The target is a GCN5 family acetyltransferase from a Chloroflexota bacterium.

Target sequence: MTEITTNRLVLRKAITETEKNSLVSLLNDWDVARWLTNVPYPYTYNDLEDYLLISGSNELDLNIFINDQIIGRVGLTYDKEDNYYDLGYFLGKDFWSKGYATEASESLLNYALDNLDSPKIKSGYFIDNIRSGNTLKKLGFKEIGIKKWYSLANKKEMDLMLMVL

Starting minibinder: MPEYEVILRSGDDKAVARIPARIRADRVVVLSSNQKPNKQLSGPGYFAIESTEQLSDDEYLIKAKDYKGRDWELLVKRVQ

Predicted starting complex, target first:
Amino acid sequence: MTEITTNRLVLRKAITETEKNSLVSLLNDWDVARWLTNVPYPYTYNDLEDYLLISGSNELDLNIFINDQIIGRVGLTYDKEDNYYDLGYFLGKDFWSKGYATEASESLLNYALDNLDSPKIKSGYFIDNIRSGNTLKKLGFKEIGIKKWYSLANKKEMDLMLMVL
Amino acid sequence: MPEYEVILRSGDDKAVARIPARIRADRVVVLSSNQKPNKQLSGPGYFAIESTEQLSDDEYLIKAKDYKGRDWELLVKRVQ
């Protein structure tokens, strides 16, 4: 049961019904959803329920809290085919540009490096999402190439910059 | 909870497994990250629907894309 505390944040798996409704509201925002690969838009409670069922056994897929308020999620998802962990995260729009994404992701990455056996870690961002690109570079990721990945929110393939730690 | 089971078939590779699933208006949600060998998917099992052909009262053939843009054929059967 994974819980990580940072200077300002708590990362944990547990989530209440009230917190689920808050998370739905954060994701049901085009400026948020459009930059994520597996987030449909409009985003509904049923969409979150589906995701939590998929994510349920992943102890490295965590909710982000500040002062008991849920503000987003951060996670490492294992890719069995290519044997790497994929870092993904989002924050509600009101929580952007405060260093929270870097703080949460760095803490999870440090936890993974301490608890996993030499993990390979990758990430990516849709090309025009400069904010996410800058966050990943601050975390030490390097750009390795562009692929077309599918965006549920945009309903089309879009250019994604693949990154490696 | 899942109303459907799906058999996953990649356009490049064939993988056969019966996996619990849900169907939404524009996607199939596969509720297990453990896929059959060769083209097992890791991470969220979302498949964006491109077309749906009803084969019987409770069976559908769905052509879809995964998050990496790979083509899949999903044979979907209602559980019940």

All structures here, and all verdicts on whether an edit helps, hurts or preserves binding, are computed rather than measured.

What does V29K/Y46D do to the starting design? The binder's V29, on strand 3, rests against target D50 and I54, while its Y46, on strand 4, touches target N38, I54 and L152. Predicted binding is sharply reduced, and the starting design remains the parent. The candidate cannot be placed reliably on the target, so there are no new contacts to read. Putting two charges beside the hydrophobic target I54 is probably costly, though the edits cannot be judged separately.

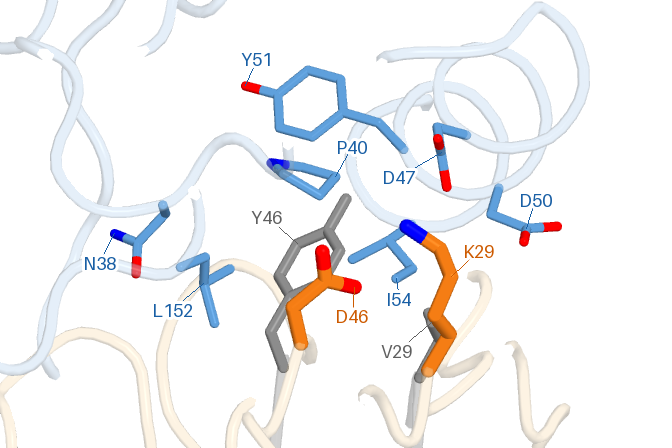
V29K/Y46D, with old side chains in gray, new ones in orange and target residues, including N38, D50, I54 and L152, in blue. Each close-up shows one of several predicted models, with close polar atoms joined by dashes; the discussion ignores those that don't recur across predictions.

How about N38Q/K39A, at two binder loop positions with no stable contact with the target? Predicted binding is essentially unchanged, and the parent stays. Neither new residue engages the target, which likely explains why losing the lysine's charge matters so little.

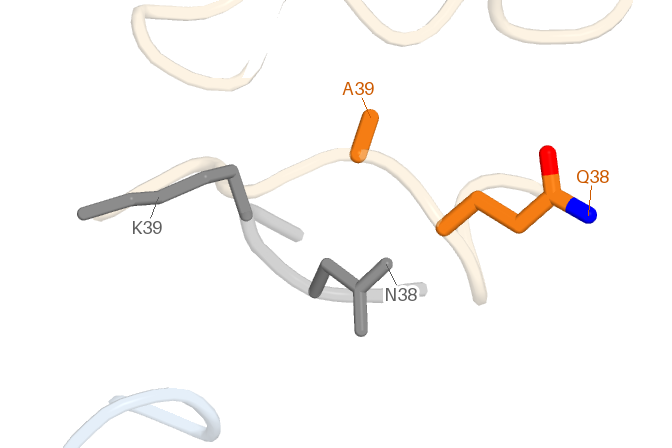
N38Q/K39A, with the old binder laid onto the new pose and no target residue near enough to draw.

What happens with R27Y? This arginine on binder strand 3 forms a salt bridge with target D47 and lies against target P40 and L152. The modelled interaction gets stronger, and the candidate becomes the parent. The tyrosine touches all three residues and hydrogen bonds to target D47 and D50. Its ring probably suits the proline and leucine while its hydroxyl serves the acids. That apparently outweighs losing the salt bridge, along with the contacts of binder P44 with target N38 and binder Y46 with target L152.

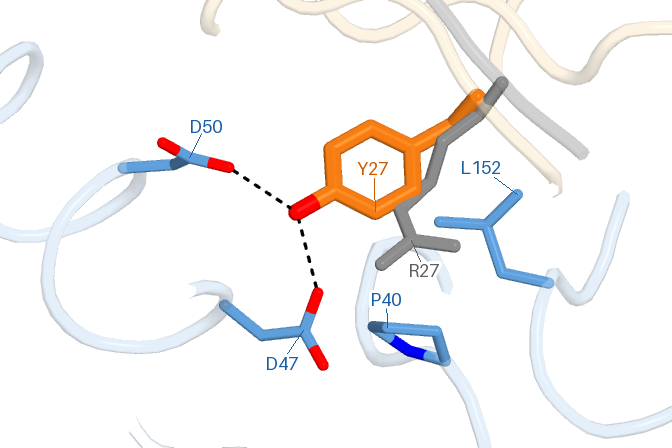
R27Y beside target P40, D47, D50 and L152.

Where does R22H/V30L/Y46Q lead? Binder R22, on strand 2, pairs with target D50; binder V30, on strand 3, grazes target I54; and binder Y46 now sits against target N38, Y51 and I54. Predicted binding is reduced, so the edits are dropped. The histidine makes a hydrogen bond in place of the salt bridge, the leucine finds no lasting contact, and the glutamine keeps only target N38. Losing the ring against target Y51 and I54 is a plausible cause, but the other edits may contribute.

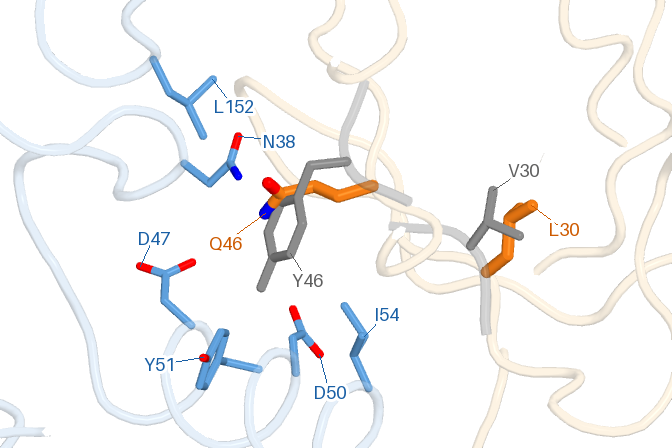
Y46Q and V30L, with target residues including N38, Y51 and I54.

What follows from Y67N? This binder loop tyrosine leans on target W149, and its backbone hydrogen bonds to the backbone of target Y150. The modelled interaction gets weaker, and the tyrosine stays. Asparagine preserves both contacts and even adds a hydrogen bond to target N38, so the contacts alone do not explain the result. Perhaps a small amide covers the broad face of a tryptophan less well than a ring does.

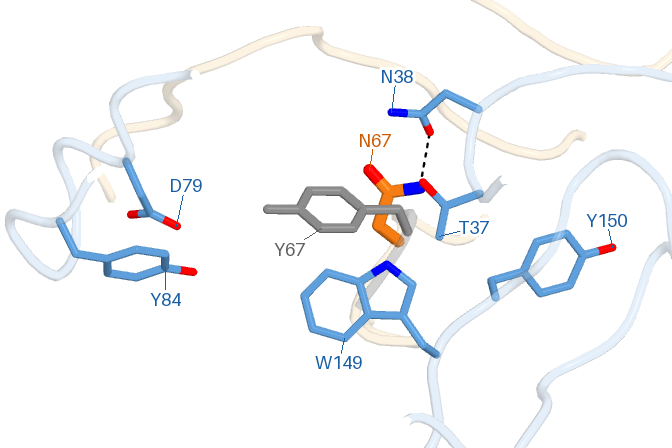
Y67N, with target residues including N38, W149 and Y150.

Does A15S/N34E make a difference? Both binder residues lie in loops and have no regular partner on the target. Predicted binding holds about level, and the parent is kept. The serine and glutamate find no partner either, so the added polarity and charge probably face solvent.

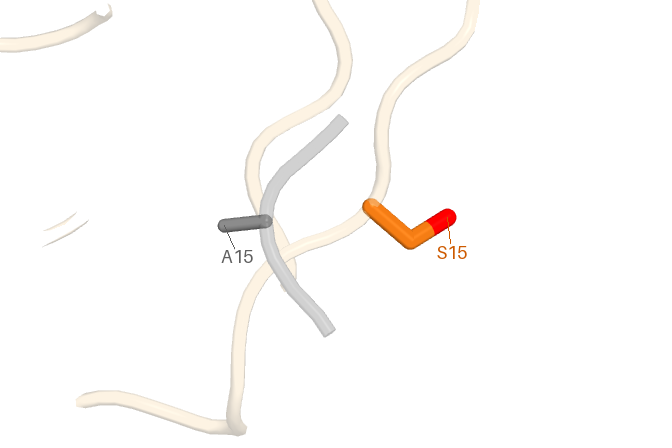
A15S, with no target residue close enough to show.

And P2A/S32P/G45S, at three more binder loop positions without a lasting target contact? Predicted binding is improved, and all three edits are carried forward. The new proline meets target L53 and I54, and the new serine also reaches I54, while binder L31 loses touch with target L53. Covering this hydrophobic part of the target helix may help, as may stiffer loops from adding a proline and removing a glycine. No single edit can take the credit.

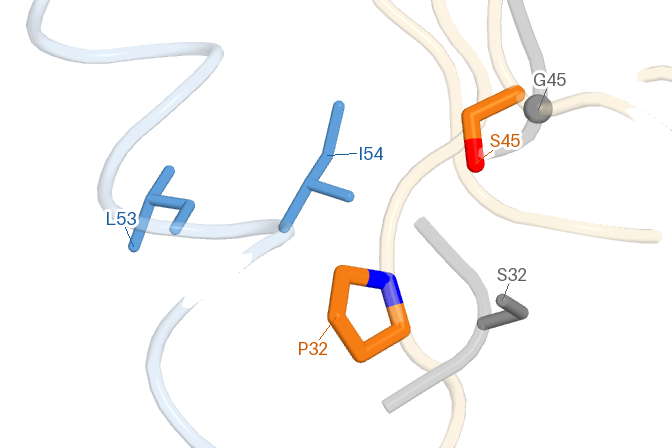
S32P and G45S next to target L53 and I54.

What comes of P44A? This binder loop proline touches target N38 in the starting design but has no stable contact in the parent. The modelled interaction is about as strong as before, and the proline is retained. Alanine makes no contact of its own, and although binder L31 regains target L53, that brings no clear benefit.

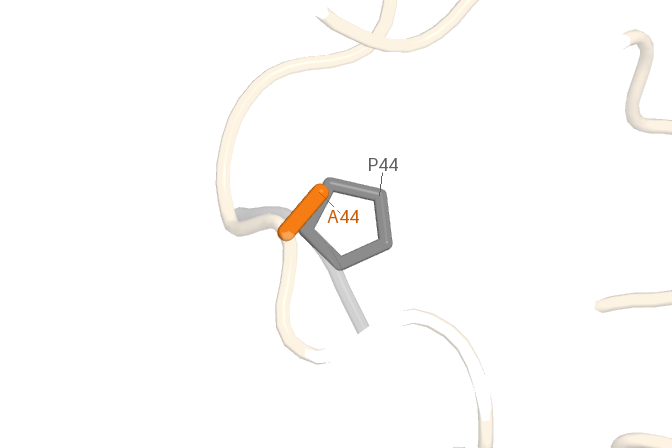
P44A, with no target residue within drawing distance.

How does R22I/Y60W fare? Binder R22 still forms its salt bridge with target D50, while binder Y60, on strand 5, does not engage the target. The modelled interaction gets stronger, making this the new parent. The isoleucine lies against target D50, and the tryptophan stays out of contact. Elsewhere, binder R24 gains a contact with target N46, binder Y27 settles against target D50, and binder Y46 hydrogen bonds to the backbone of target Y51. Binder P32 lets go of target L53, and binder S45 of target I54. The binder may be seating itself better along the helix, though either edit could be responsible.

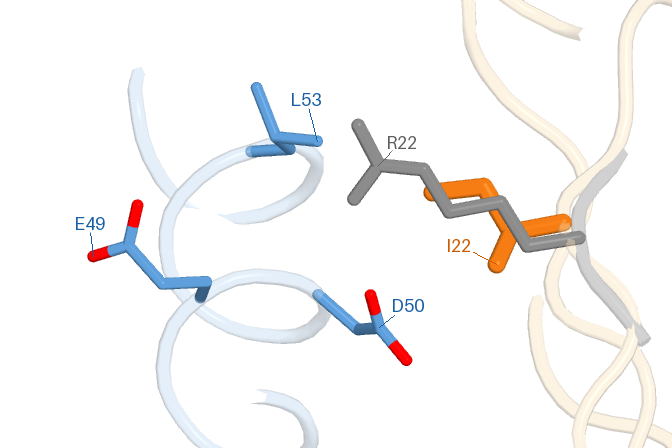
R22I near target E49, D50 and L53.

What is the effect of R9K/D13E/E50M? These binder residues sit on strand 1, in a loop and on strand 4, and none is in regular contact with the target. Predicted binding is effectively unchanged, so the parent stands. The first two edits conserve charge and remain off the interface. The methionine reaches target Y150, but that extra contact seems to be worth little.

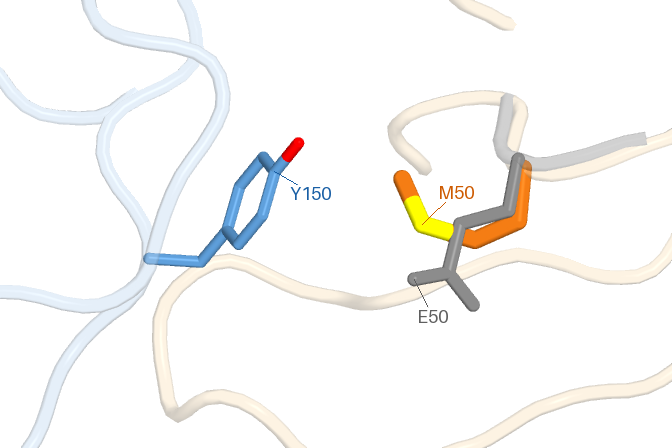
E50M beside target Y150.

Does I7L/I49K shift anything? The two isoleucines, on binder strands 1 and 4, have no target partners. The modelled interaction stays much the same, and neither edit is adopted. The replacements also make no stable contact, which probably explains why even a new charge is tolerated.

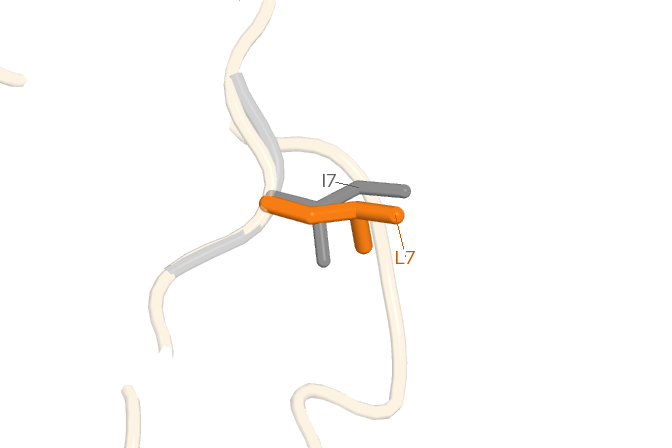
I7L, with no target residue near enough to appear.

What about A15S/P44A/E50I, where none of the three binder residues holds on to the target in the parent? Predicted binding is reduced, and the candidate is set aside. The isoleucine touches target Y150, binder K65 gains a salt bridge with target E157, and binder Y67 gains a backbone hydrogen bond with target W149. These gains do not explain the loss. A15S and P44A each appear in a neutral candidate on an earlier parent, so suspicion falls on isoleucine, whose branched shape may fit less easily than flexible methionine. The combination could also be at fault.

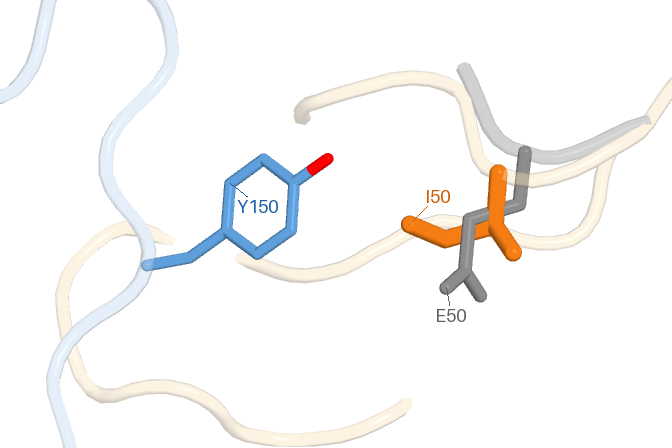
E50I beside target Y150.

What if Y27F removes a single hydroxyl? Binder Y27 lies against target P40, D47, D50 and L152 and hydrogen bonds to both aspartates. The modelled interaction gets weaker, so the parent keeps its tyrosine. Phenylalanine holds target P40 and L152 but loses the acids. Neighboring contacts shift too: binder R24 leaves target N46, and binder Y46 loses its hydrogen bond to target Y51 while reaching target L152. Taken with arginine, this suggests that the site prefers a ring and a hydrogen bond donor together to either alone.

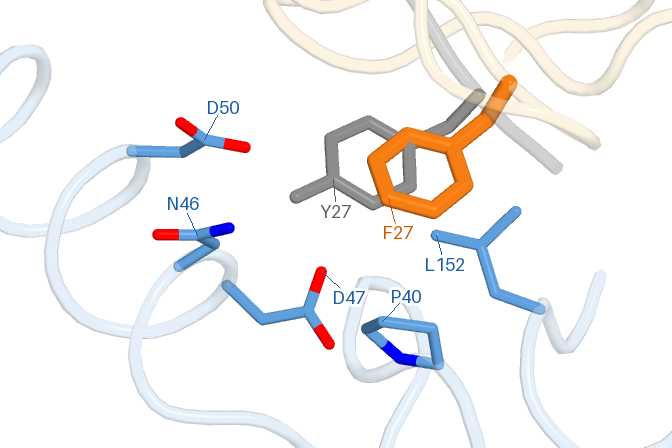
Y27F among target P40, N46, D47, D50 and L152.

How does the interface respond to A48V? This alanine on binder strand 4 sits against target Y150. Predicted binding is greatly reduced, and the alanine stays. Valine touches both target Y150 and L152, but binder V29 loses target D50, binder K65 loses target Y150, and binder Y46 loses its hydrogen bond to target Y51. New contacts from binder Y46 to target L152 and binder Y67 to target D79 do not compensate. The likely reason is crowding, with the larger side chain pushing its neighbors out of position.

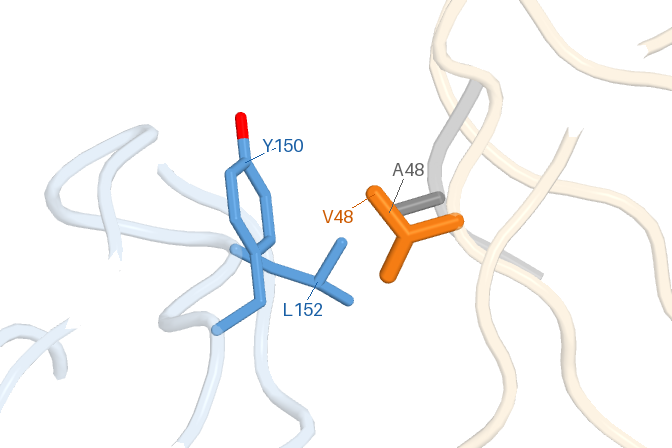
A48V with target Y150 and L152.

Does K14S/I23V/N34E matter? Binder K14 and N34 are in loops and I23 is on strand 2, all without stable target contacts. There is no real change in predicted binding, and the parent carries on. The new residues are equally uninvolved. Although position 23 lies between two interface residues, its side chain probably points the other way, as is usual along a strand.

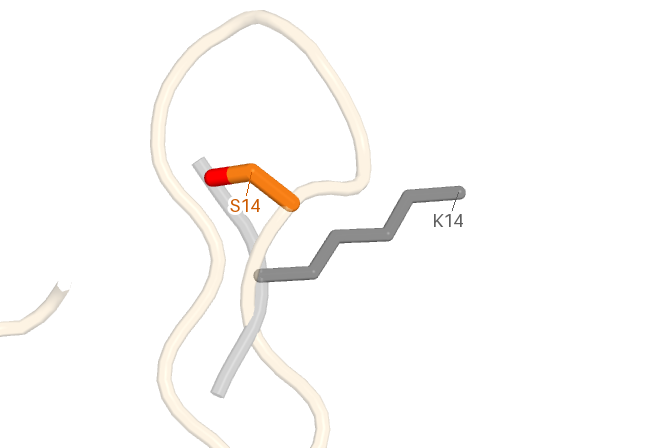
K14S, with no target residue close enough to draw.

What does D12T/E50M/K77R bring? The binder positions, in a loop and on strands 4 and 6, have no lasting contact with the target. Predicted binding is about the same, and the edits are left behind. Methionine again meets target Y150 with no evident gain. Binder Y46 loses its hydrogen bond to the backbone of target Y51, hinting that this bond is not decisive.

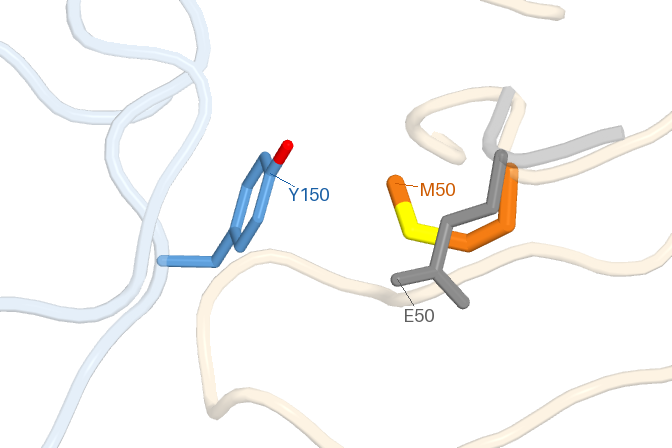
E50M and the neighboring target Y150.

How does S42I/Y46F/Y67F turn out? Binder S42, in a loop, just brushes target E81. Binder Y46 touches target N38, Y51 and I54 and bonds to the Y51 backbone, while binder Y67 touches target W149 and bonds to the target Y150 backbone. The modelled interaction weakens, and the parent is kept. The isoleucine still only brushes target E81. Binder F46 touches target N38 and L152 but loses Y51 and I54, and binder F67 keeps target W149 but loses the backbone bond. Among other shifts, binder K68 loses its hydrogen bond to target Y84. A backbone bond needs no hydroxyl, so the loop has probably moved, though the responsible edit cannot be singled out.

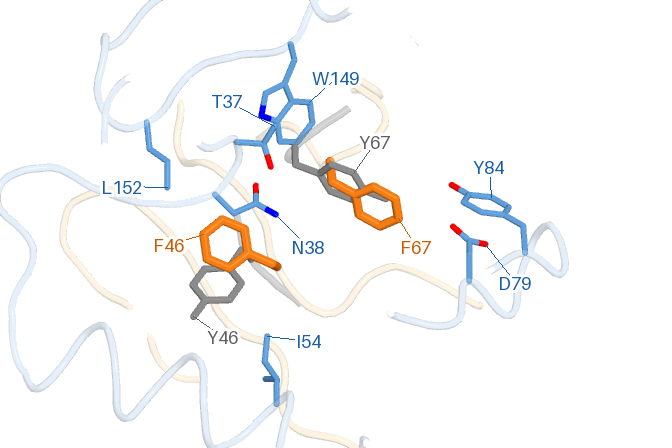
Y46F and Y67F, with target residues including N38, I54, W149 and L152.

What does D13E do on its own? This binder loop aspartate has no regular target contact. Predicted binding is practically unchanged, and the edit is not kept. Glutamate carries the same charge and also stays off the interface. The hydrogen bond from binder Y46 to target Y51 disappears again, further suggesting that it contributes little.

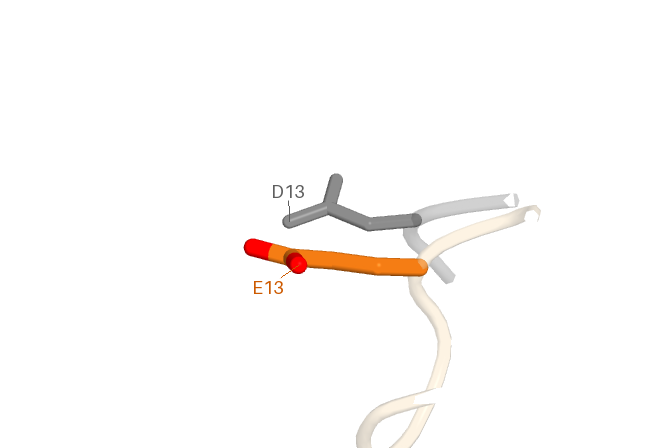
D13E, with no target residue near enough to be shown.

The best design overall is the candidate that introduces R22I/Y60W. It carries P2A/R22I/R27Y/S32P/G45S/Y60W relative to the start, its predicted binding is much improved, and its interface is modelled with confidence.

Final sequence: MAEYEVILRSGDDKAVARIPAIIRADYVVVLPSNQKPNKQLSGPSYFAIESTEQLSDDEWLIKAKDYKGRDWELLVKRVQ

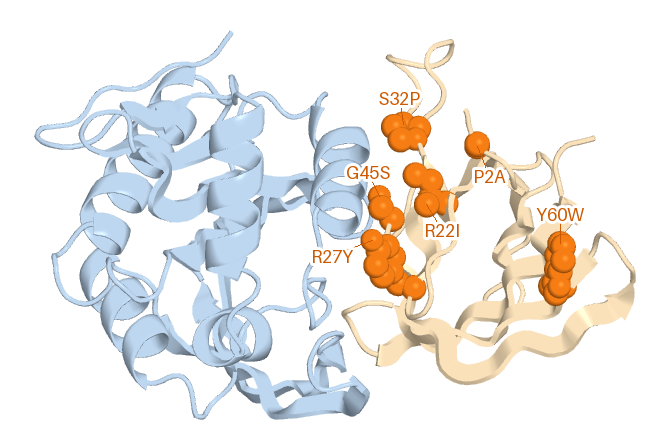
The whole final complex, with the target in pale blue, the binder in pale orange and side chains that differ from the start as orange spheres.

What does this target want from a binder? Along the target helix, the predictions favor tyrosine at binder position 27, with its ring against target P40 and L152 and its hydroxyl toward target D47 and D50. They also favor nonpolar cover for target I54, supplied by binder V29, P32 and the ring of Y46. Binder R24 provides a salt bridge to target D50, while binder position 22 can be hydrophobic.

At the target's strands, the predictions favor a small alanine at binder position 48 against target Y150, and tyrosine at binder position 67, touching target W149 and pairing backbones with target Y150. Complementary charges complete the modelled interface, although no candidate tests them: binder D26 with target K155, binder K68 with target D79 and D82, and binder R70 with target E81.

The predictions argue against placing charges at binder positions 29 and 46 together, enlarging 48 to valine, removing the hydroxyl at 27 or shrinking 67 to asparagine. Every candidate that replaces binder Y46 also has reduced predicted binding, though always alongside other edits. Edits that stay clear of the target mostly change little, and an added contact is no guarantee of a stronger modelled interaction.